Biochemist: The target is a clan AA aspartic protease from Chloroflexota, possibly just one domain of it: MGRTEVNATIIGPEVERDFTFLVDTGAVFVGLPAEAIEDLGLVPIPDGSRRFVTANGVVERDTYSAYGRLEEQGFLATVITSPIPLIGYELLENMRFRVNPVTQSLERVGDEEMWPPYQL

The starting binder is a nanobody of 122 residues: QVQLQESGGGSVQAGGSLKLSCAASGRSLIGYAIGWFRQAPGQDREFVATIGPYGRTNYADSVKGRFTISRDNAKNTGYLQMNSLKPEDTAVYYCAALPSPDRTSVSDVDYWGQGTQVTVSS

Co-folded model of the target and the binder:
Amino acid sequence: MGRTEVNATIIGPEVERDFTFLVDTGAVFVGLPAEAIEDLGLVPIPDGSRRFVTANGVVERDTYSAYGRLEEQGFLATVITSPIPLIGYELLENMRFRVNPVTQSLERVGDEEMWPPYQL
Amino acid sequence: QVQLQESGGGSVQAGGSLKLSCAASGRSLIGYAIGWFRQAPGQDREFVATIGPYGRTNYADSVKGRFTISRDNAKNTGYLQMNSLKPEDTAVYYCAALPSPDRTSVSDVDYWGQGTQVTVSS
């Protein structure tokens, strides 16, 4: 299994920035370096610190909220600090995307692949 | 893909008010600025107002103090309250999706609505 990267824009109150994100199958959030969070002007979610189980134990992190755009689709995401830009696979699935494991690229889920016809 | 549909246009006497709505469907506008542009007969389409996802606004000088842009992200809808209308406000008004509220040029628009007519009589 290779690594999949996607480009998306993260939007702060005054500025927006483009990032290349690594798709992370173990994450349900957006991860950004602390400097990027500061440069975007993101404000911590009040009482929003969360505990995360990692390979190195339990950590506590502030969480942030940010708007974004990916493939012309807007989203709202929870952001945490991360050494590199990461985007959670569950967020992508909620936006109706999937990773093609052969090409290591993001694909939209089409109508034929999304819904069976309704039965009457 | 974002589809924009304006409503609320019509005819009004000078000094009157109208409220335009822009409903988005297909995909969320959550990550876009919402804008209003207008085009009077024989003129180029011109910037009216923008609002970003965090609520930051910009207005054309000709409408400041008379028009108020707003948005409801939960309803995926933008609004333009137009007060103290003048005959020179007569135009087709277009809703727009833009990358940022600081983007005020026609060439910055990612998606256009179909337009709604506003006519202000003397």
């Amino acid at each position: 299994m290779g690594r999949t990267e996607v480009n998306a824009t993260i939007i702060g109150p005054e500025v927006e920035r483009d990032f290349t994100f690594l798709v992370d199958t173990g994450a349900v959030f957006v991860g950004l370096p602390a400097e990027a969070i500061e440069d975007l002007g993101l404000v911590p979610i009040p009482d929003g610190s969360r505990r995360f189980v990692t390979a190195n134990g339990v950590v506590e992190r502030d969480t942030y909220s940010a708007y974004g755009r990916l493939e012309e689709q807007g989203f709202l995401a929870t952001v945490i600090t991360s050494p590199i830009p990461l985007i959670g696979y569950e967020l992508l699935e909620n936006m109706r995307f999937r990773v093609n494991p052969v090409t290591q690229s993001l694909e939209r889920v089409g109508d034929e692949e999304m819904w069976p016809p309704y039965q009457l | 893909q974002v589809q924009l549909q304006e409503s609320g246009g019509g005819s009004v006497q000078a000094g009157g008010s109208l409220k335009l709505s822009c409903a988005a469907s297909g995909r969320s506008l959550i990550g876009y600025a919402i804008g209003w542009f207008r085009q009077a007969p024989g003129q180029d389409r011109e910037f009216v107002a923008t609002i970003g996802p965090y609520g930051r606004t910009n207005y054309a000088d000709s409408v400041k103090g008379r028009f108020t842009i707003s948005r409801d992200n939960a309803k995926n809808t933008g609004y333009l309250q137009m007060n103290s209308l003048k005959p020179e406000d007569t135009a087709v008004y277009y809703c727009a999706a833009l990358p940022s509220p600081d983007r005020t040029s026609v060439s910055d628009v990612d998606y256009w609505g179909q337009g709604t007519q506003v006519t202000v009589s003397s």

Where do the two meet?

Structural biologist: Every structure and effect here comes from a computed prediction of the interface, not from measurement. The nanobody sits against target strands bearing Tyr67, Arg69, Gln73, Gly74 and Phe75, with Glu72 in the connecting loop and the stretch from Ile11 to Glu16 alongside. Numbering is sequential along each chain rather than by an antibody scheme.

Biochemist: Each step is compared with the best design so far, the baseline. What does the binder change Tyr54→Ile do?

Structural biologist: Tyr54, in CDR2, hydrogen-bonds to the backbone of the target's Ile11 and lies against Ile11, Gly12, Pro13 and Tyr67. Predicted affinity falls sharply, and no reliable binding pose emerges. Isoleucine has neither a flat ring nor a hydroxyl, so it probably cannot reproduce those contacts.

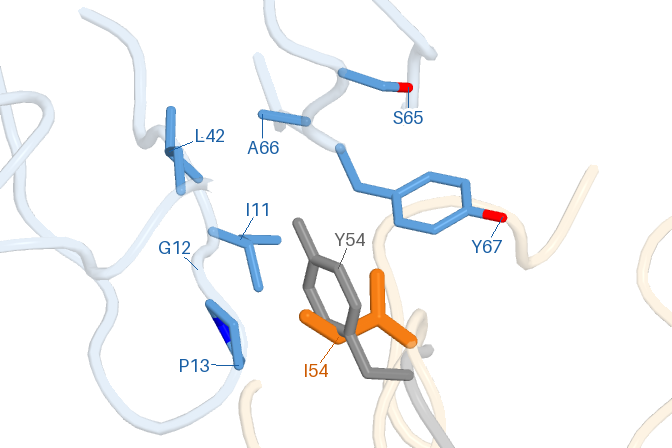
Tyr54→Ile, with the old side chain gray, the new one orange, and target residues including Ile11, Pro13 and Tyr67 blue. The close-ups each come from a single predicted structure, whose polar contacts are dashed; the text follows the consensus of the predictions, so the two can differ.

Biochemist: What about Ile30→Pro/Ser100→Arg?

Structural biologist: Ile30, in CDR1, rests on the target's Tyr67, Gly74 and Phe75, while Ser100 in CDR3 only grazes its Glu16. Predicted affinity is much lower, with no dependable placement of the binder. Proline may distort CDR1 and give up hydrophobic contact, but the arginine could also contribute.

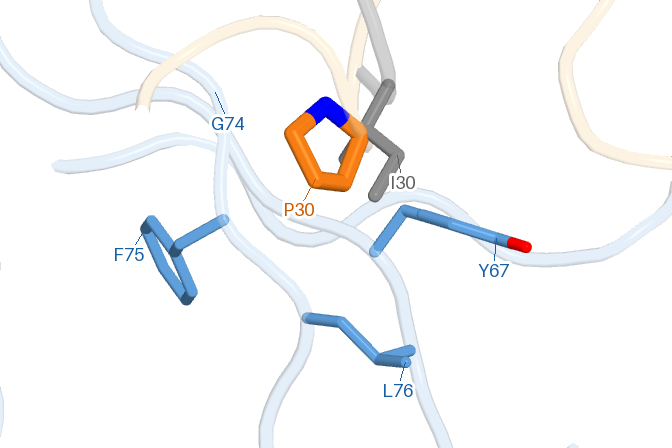
Ile30→Pro beside the target's Tyr67, Gly74, Phe75 and Leu76.

Biochemist: And Tyr54→Met/Pro99→Trp?

Structural biologist: Tyr54 spans the target's Ile11 and Tyr67, and the backbone of Pro99, in CDR3, hydrogen-bonds to the target's Arg69. The pair brings a steep fall in predicted affinity and leaves the pose uncertain. Losing the tyrosine or crowding Arg69 with tryptophan could each explain it.

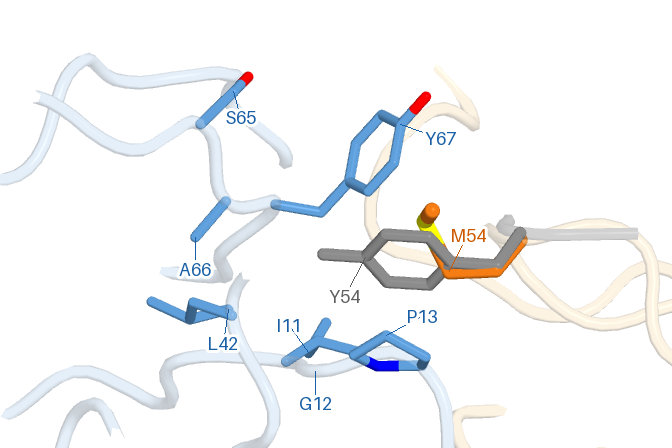
Tyr54→Met laid onto the earlier design's pose, near the target's Ile11, Pro13 and Tyr67.

Biochemist: How does Ile30→Leu/Arg56→Lys fare?

Structural biologist: Ile30 covers the target's Tyr67, Gly74 and Phe75, and Arg56 in CDR2 forms a salt bridge with its Glu14. Predicted affinity rises, making this the baseline. Leu30 keeps Tyr67 and Phe75, the binder's Ser28 now settles against Gly74, and Lys56 hardly reaches Glu14. Leucine branches farther from the backbone, which may seat CDR1 well enough to offset the lost salt bridge, though neither change is tested alone.

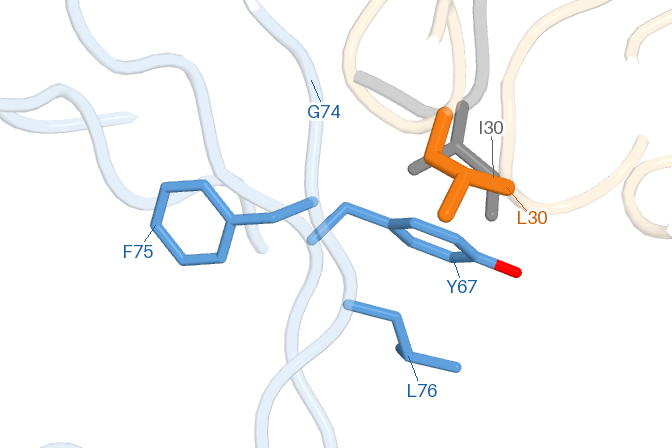
Ile30→Leu with the target's Tyr67, Gly74, Phe75 and Leu76.

Biochemist: From there, what happens with Arg27→Gly/Tyr54→Met?

Structural biologist: Arg27, in CDR1, touches the target's Gln73 and sits near its like-charged Arg108; Tyr54 still bonds to Ile11. Predicted affinity is far lower, and the binder has no clear pose. Any relief of charge repulsion seems outweighed by the missing tyrosine, a floppier CDR1, or both.

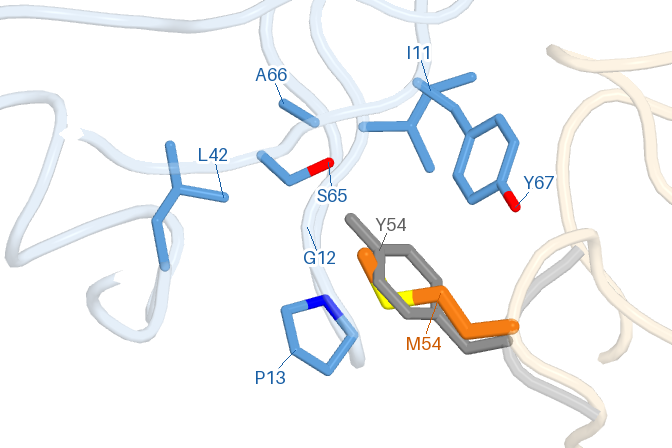
Tyr54→Met among the target's Ile11, Gly12, Pro13 and Tyr67.

Biochemist: And Tyr54→Leu by itself?

Structural biologist: The tyrosine ring lies against the target's Gly12, Pro13 and Tyr67. With leucine, predicted affinity falls a long way and no trustworthy complex appears. As with isoleucine, hydrophobicity alone looks insufficient here.

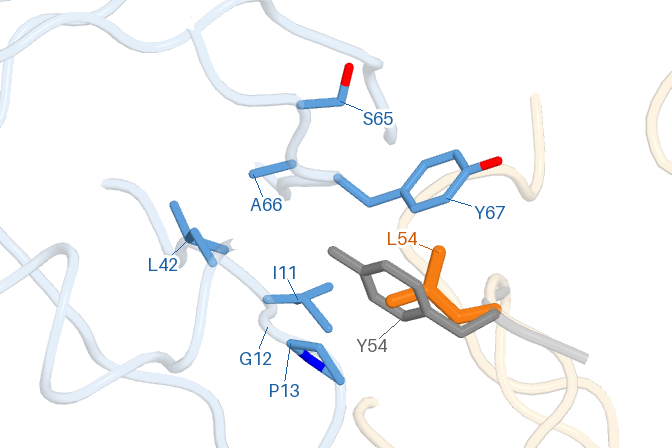
Tyr54→Leu next to the target's Ile11, Gly12, Pro13 and Tyr67.

Biochemist: What does Ser28→His/Lys56→Asn give?

Structural biologist: Ser28, in CDR1, sits against the target's Gly74, their backbones hydrogen-bonded, while Lys56 just brushes its Glu14. Predicted affinity is much lower, and the pose is unresolved. A ring may fit poorly where two backbones approach so closely, although removing the positive charge near Glu14 could matter too.

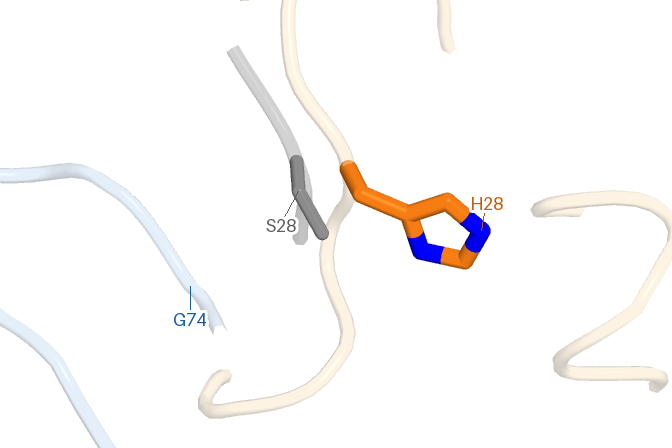
Ser28→His beside the target's Gly74.

Biochemist: Next is Gly26→Glu/Tyr111→Phe.

Structural biologist: Gly26, in CDR1, has no steady target contact, and Tyr111 in CDR3 hydrogen-bonds to the target's Glu72. Predicted affinity is higher, so both changes join the baseline. Phe111 now leans on Glu72, the binder's Tyr32 loses a hydrogen bond to that residue's backbone, and Glu26 lies near the target's like-charged Asp111. These contacts do not explain the gain.

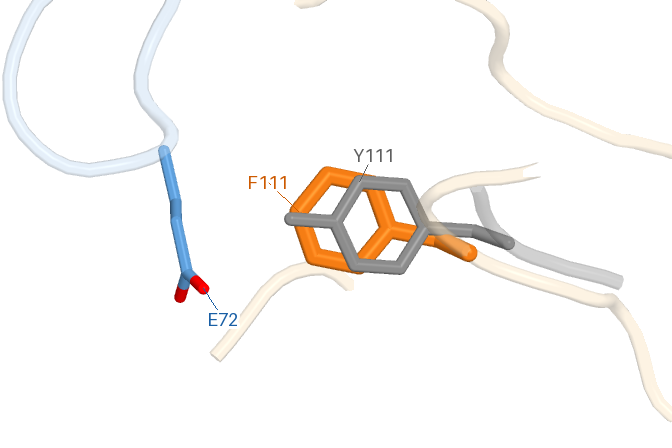
Tyr111→Phe beside the target's Glu72.

Biochemist: What about Leu30→Phe?

Structural biologist: Leu30 nestles against the target's Tyr67 and Phe75. Predicted affinity falls steeply. Phe30 keeps both and also reaches the target's Leu76, and the binder's Tyr32 regains its bond to Glu72, but Ser28 no longer fits against Gly74. The larger ring probably lifts that part of CDR1, at a cost the added contacts cannot repay.

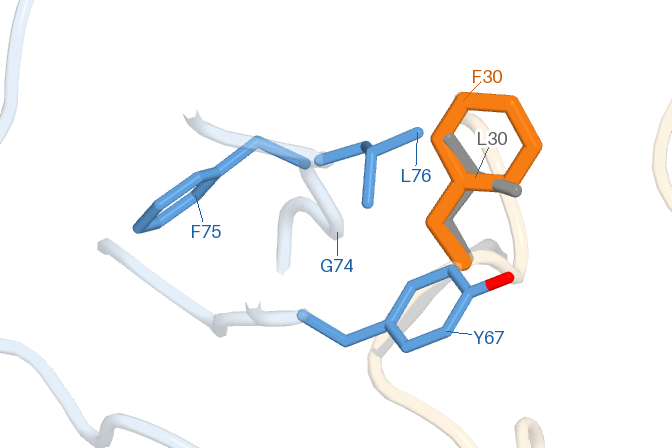
Leu30→Phe with the target's Tyr67, Gly74, Phe75 and Leu76.

Biochemist: And Ser28→Tyr/Phe111→Tyr?

Structural biologist: Ser28 pairs with the backbone of the target's Gly74, and Phe111 touches its Glu72. Predicted affinity comes out far lower, without a credible pose. Earlier designs accommodate Tyr111, so the ring at position 28 is the likelier cause, though this step does not isolate it.

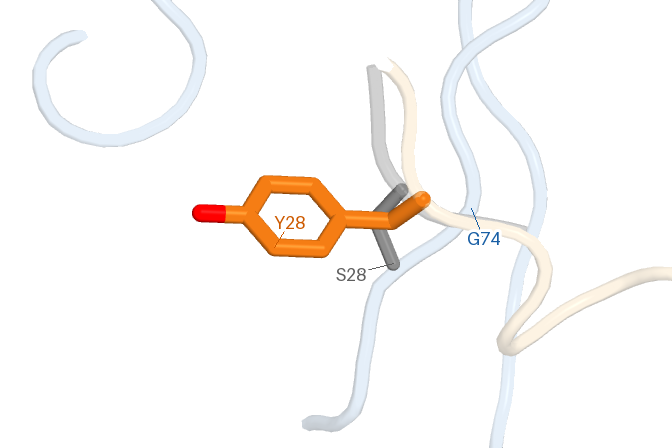
Ser28→Tyr next to the target's Gly74.

Biochemist: How about Pro53→Arg/Tyr54→Arg?

Structural biologist: Both CDR2 residues contact the target's Tyr67, and Tyr54 also reaches Ile11 through Pro13. There is a large fall in predicted affinity, and the binder cannot be placed with confidence. Flexible, charged chains are probably poor substitutes for rigid rings on this mostly nonpolar surface.

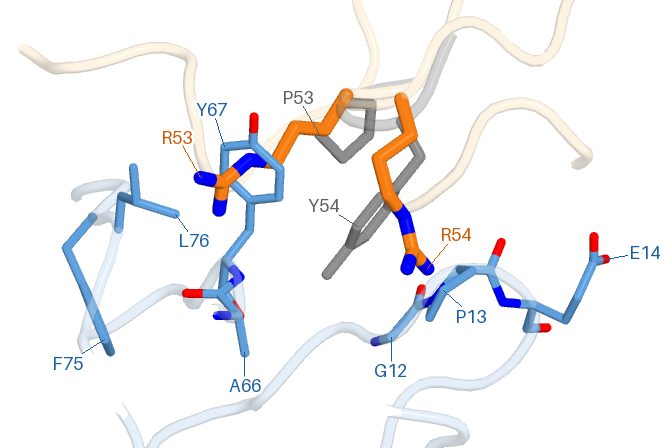
Pro53→Arg/Tyr54→Arg laid onto the earlier design's pose, near the target's Pro13, Glu14, Tyr67 and Phe75.

Biochemist: What does Tyr54→Thr do?

Structural biologist: Tyr54 offers its hydroxyl to the backbone of the target's Ile11. Predicted affinity is much lower with threonine, and no firm pose results. Threonine has a hydroxyl too, but presumably on too short a side chain to reach Ile11 or cover Pro13.

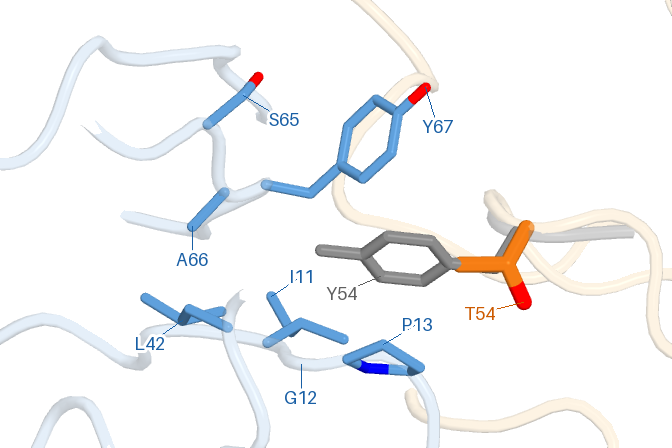
Tyr54→Thr laid onto the earlier design's pose, with the target's Ile11, Pro13 and Tyr67.

Biochemist: And Ser28→Arg?

Structural biologist: Ser28 lies backbone to backbone with the target's Gly74. Predicted affinity falls, though less drastically than in the previous step. Arg28 preserves the Gly74 contacts. The binder's Arg27 leaves the target's Gln73 and Arg108 for a salt bridge with Glu72, and both Arg27 and Tyr32 bond to the Glu72 backbone. A long, flexible chain thus seems to fit at position 28, but perhaps only through a less favorable arrangement of the loop.

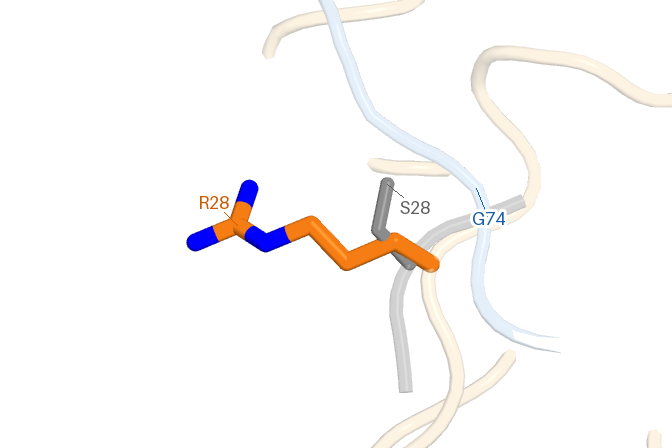
Ser28→Arg with the target's Gly74.

Biochemist: What comes of Arg27→Lys/Ser28→Tyr?

Structural biologist: In the baseline, Arg27 lies against the target's Gln73 and Arg108, and Ser28 against Gly74. Predicted affinity falls sharply, leaving no convincing pose. Lysine preserves the charge, so suspicion again rests on a ring at position 28, although every such ring so far comes with a second change.

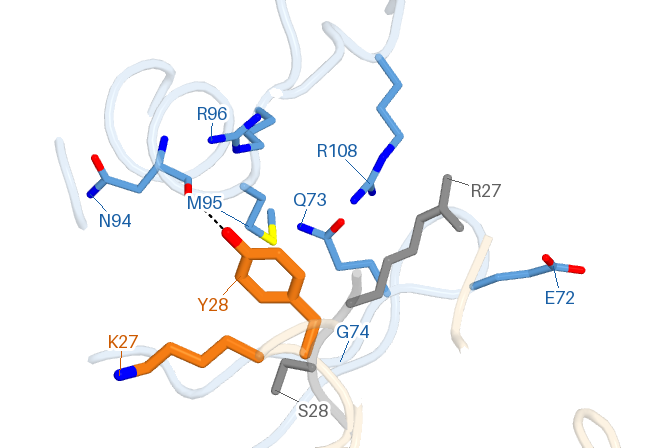
Arg27→Lys/Ser28→Tyr among target residues including Gln73, Gly74, Arg96 and Arg108.

Biochemist: What about Tyr54→Met alone?

Structural biologist: Tyr54 has its usual contacts with the target's Ile11, Gly12, Pro13 and Tyr67. Predicted affinity is far lower, and the pose is again in doubt. Methionine is therefore damaging without a partner change, probably because its flexible chain replaces neither the ring nor the hydrogen bond.

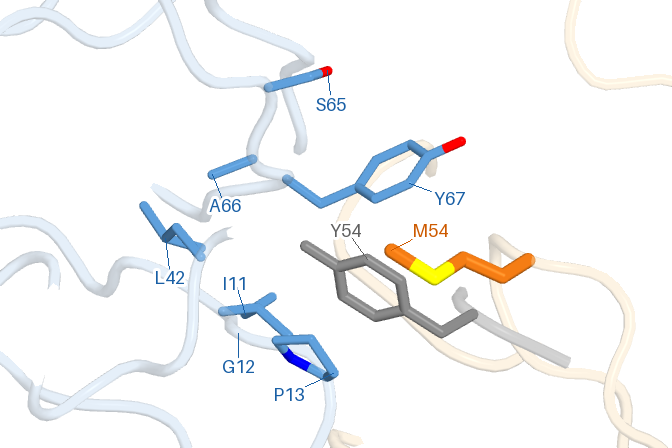
Tyr54→Met beside the target's Ile11, Gly12, Pro13 and Tyr67.

Biochemist: And Arg27→Lys/Tyr54→Asp?

Structural biologist: Arg27 meets the target's Gln73 and Arg108, while Tyr54 covers the patch around its Pro13. Predicted affinity falls heavily, with no reliable complex to inspect. Aspartate would put a short, charged group on a largely nonpolar patch, a likely cause given the other replacements of Tyr54. The lysine's share is unknown.

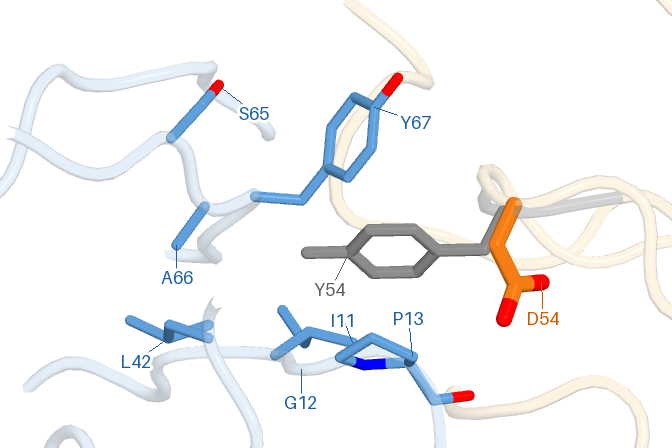
Tyr54→Asp laid onto the earlier design's pose, near the target's Ile11, Pro13 and Tyr67.

Biochemist: How does Arg27→Leu fare?

Structural biologist: Arg27 touches the target's Gln73 and holds its positive charge beside Arg108. Predicted affinity rises, and this becomes the baseline. Leu27 only skims the target's Glu72 and Gln73, but its neighbors gain: the backbones of Glu26 and Ser28 hydrogen-bond to Gln73, and Glu26 forms a salt bridge with the target's Arg96. Removing the repulsion probably lets CDR1 settle along the strand.

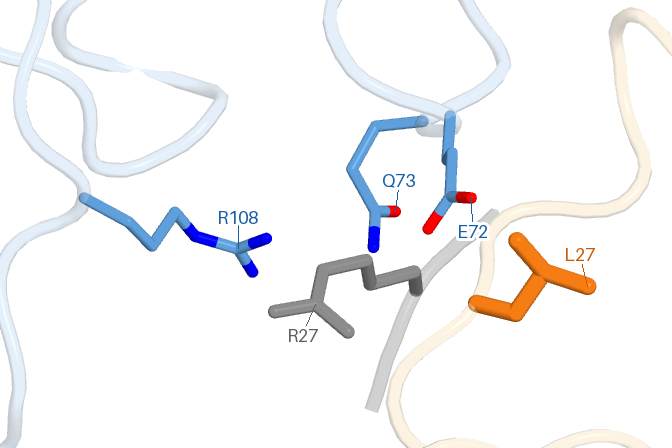
Arg27→Leu with the target's Glu72, Gln73 and Arg108.

Biochemist: What about Leu30→Val/Pro53→Phe?

Structural biologist: Leu30 contacts the target's Tyr67 and Phe75, and Pro53 rests on Tyr67 while hydrogen-bonding to it through the binder's backbone. Predicted affinity is much lower, with no well-defined pose. Valine may be too short and phenylalanine too bulky around Tyr67, but their effects cannot be separated.

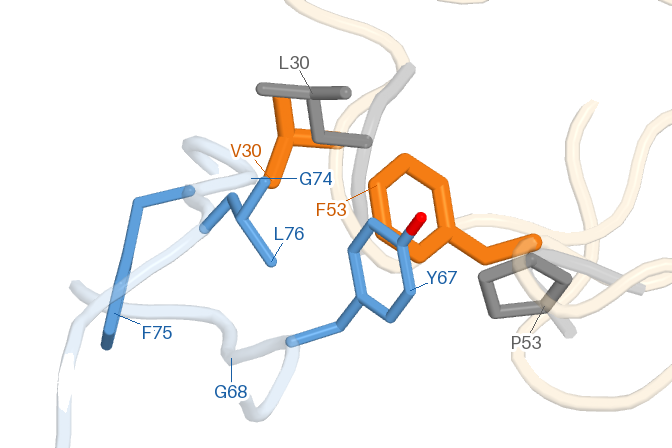
Leu30→Val/Pro53→Phe laid onto the earlier design's pose, beside the target's Tyr67, Gly74 and Phe75.

Biochemist: Which design is best overall?

Structural biologist: The one carrying Gly26→Glu/Arg27→Leu/Ile30→Leu/Arg56→Lys/Tyr111→Phe. Its predicted affinity is far higher than the starting design's, and its interface is modelled with moderate confidence.

Its sequence is: QVQLQESGGGSVQAGGSLKLSCAASELSLLGYAIGWFRQAPGQDREFVATIGPYGKTNYADSVKGRFTISRDNAKNTGYLQMNSLKPEDTAVYYCAALPSPDRTSVSDVDFWGQGTQVTVSS

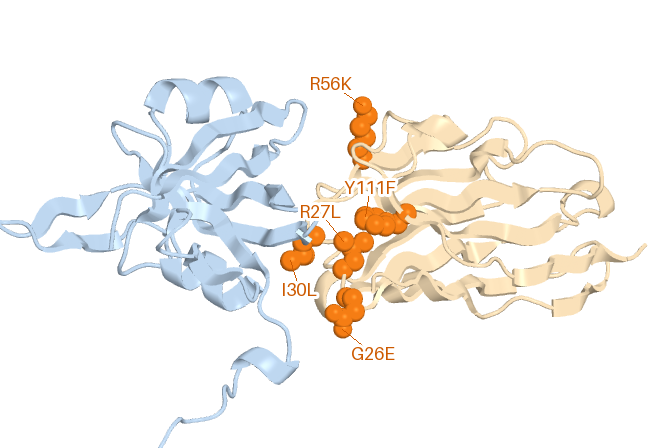
The whole final complex, with the target pale blue, the binder pale orange, and side chains that differ from the start as orange spheres.

Biochemist: So what does this target want from a binder?

Structural biologist: The predictions favor tyrosine at binder position 54, with its ring against the target's Gly12, Pro13 and Tyr67 and its hydroxyl on the Ile11 backbone. Every replacement tried fares badly, though none is aromatic. Pro53 and a medium-sized aliphatic residue at 30, leucine in the best design, complete the cover over the target's Tyr67 and Phe75.

They also favor a CDR1 backbone lying close along the target's Gln73 and Gly74, with a small serine at 28, uncharged leucine at 27, and glutamate at 26 within reach of the target's Arg96. The binder's Gly31 and Pro99 hold Arg69 through their backbones, while the rings of Tyr32 and Phe111 lie against Glu72. The salt bridge to the target's Glu14 appears dispensable.

The predictions argue against giving up Tyr54, putting phenylalanine at 30, placing arginine at 27 beside the target's Arg108, or enlarging residue 28, where arginine is unfavorable alone and rings look worse, though only in paired changes.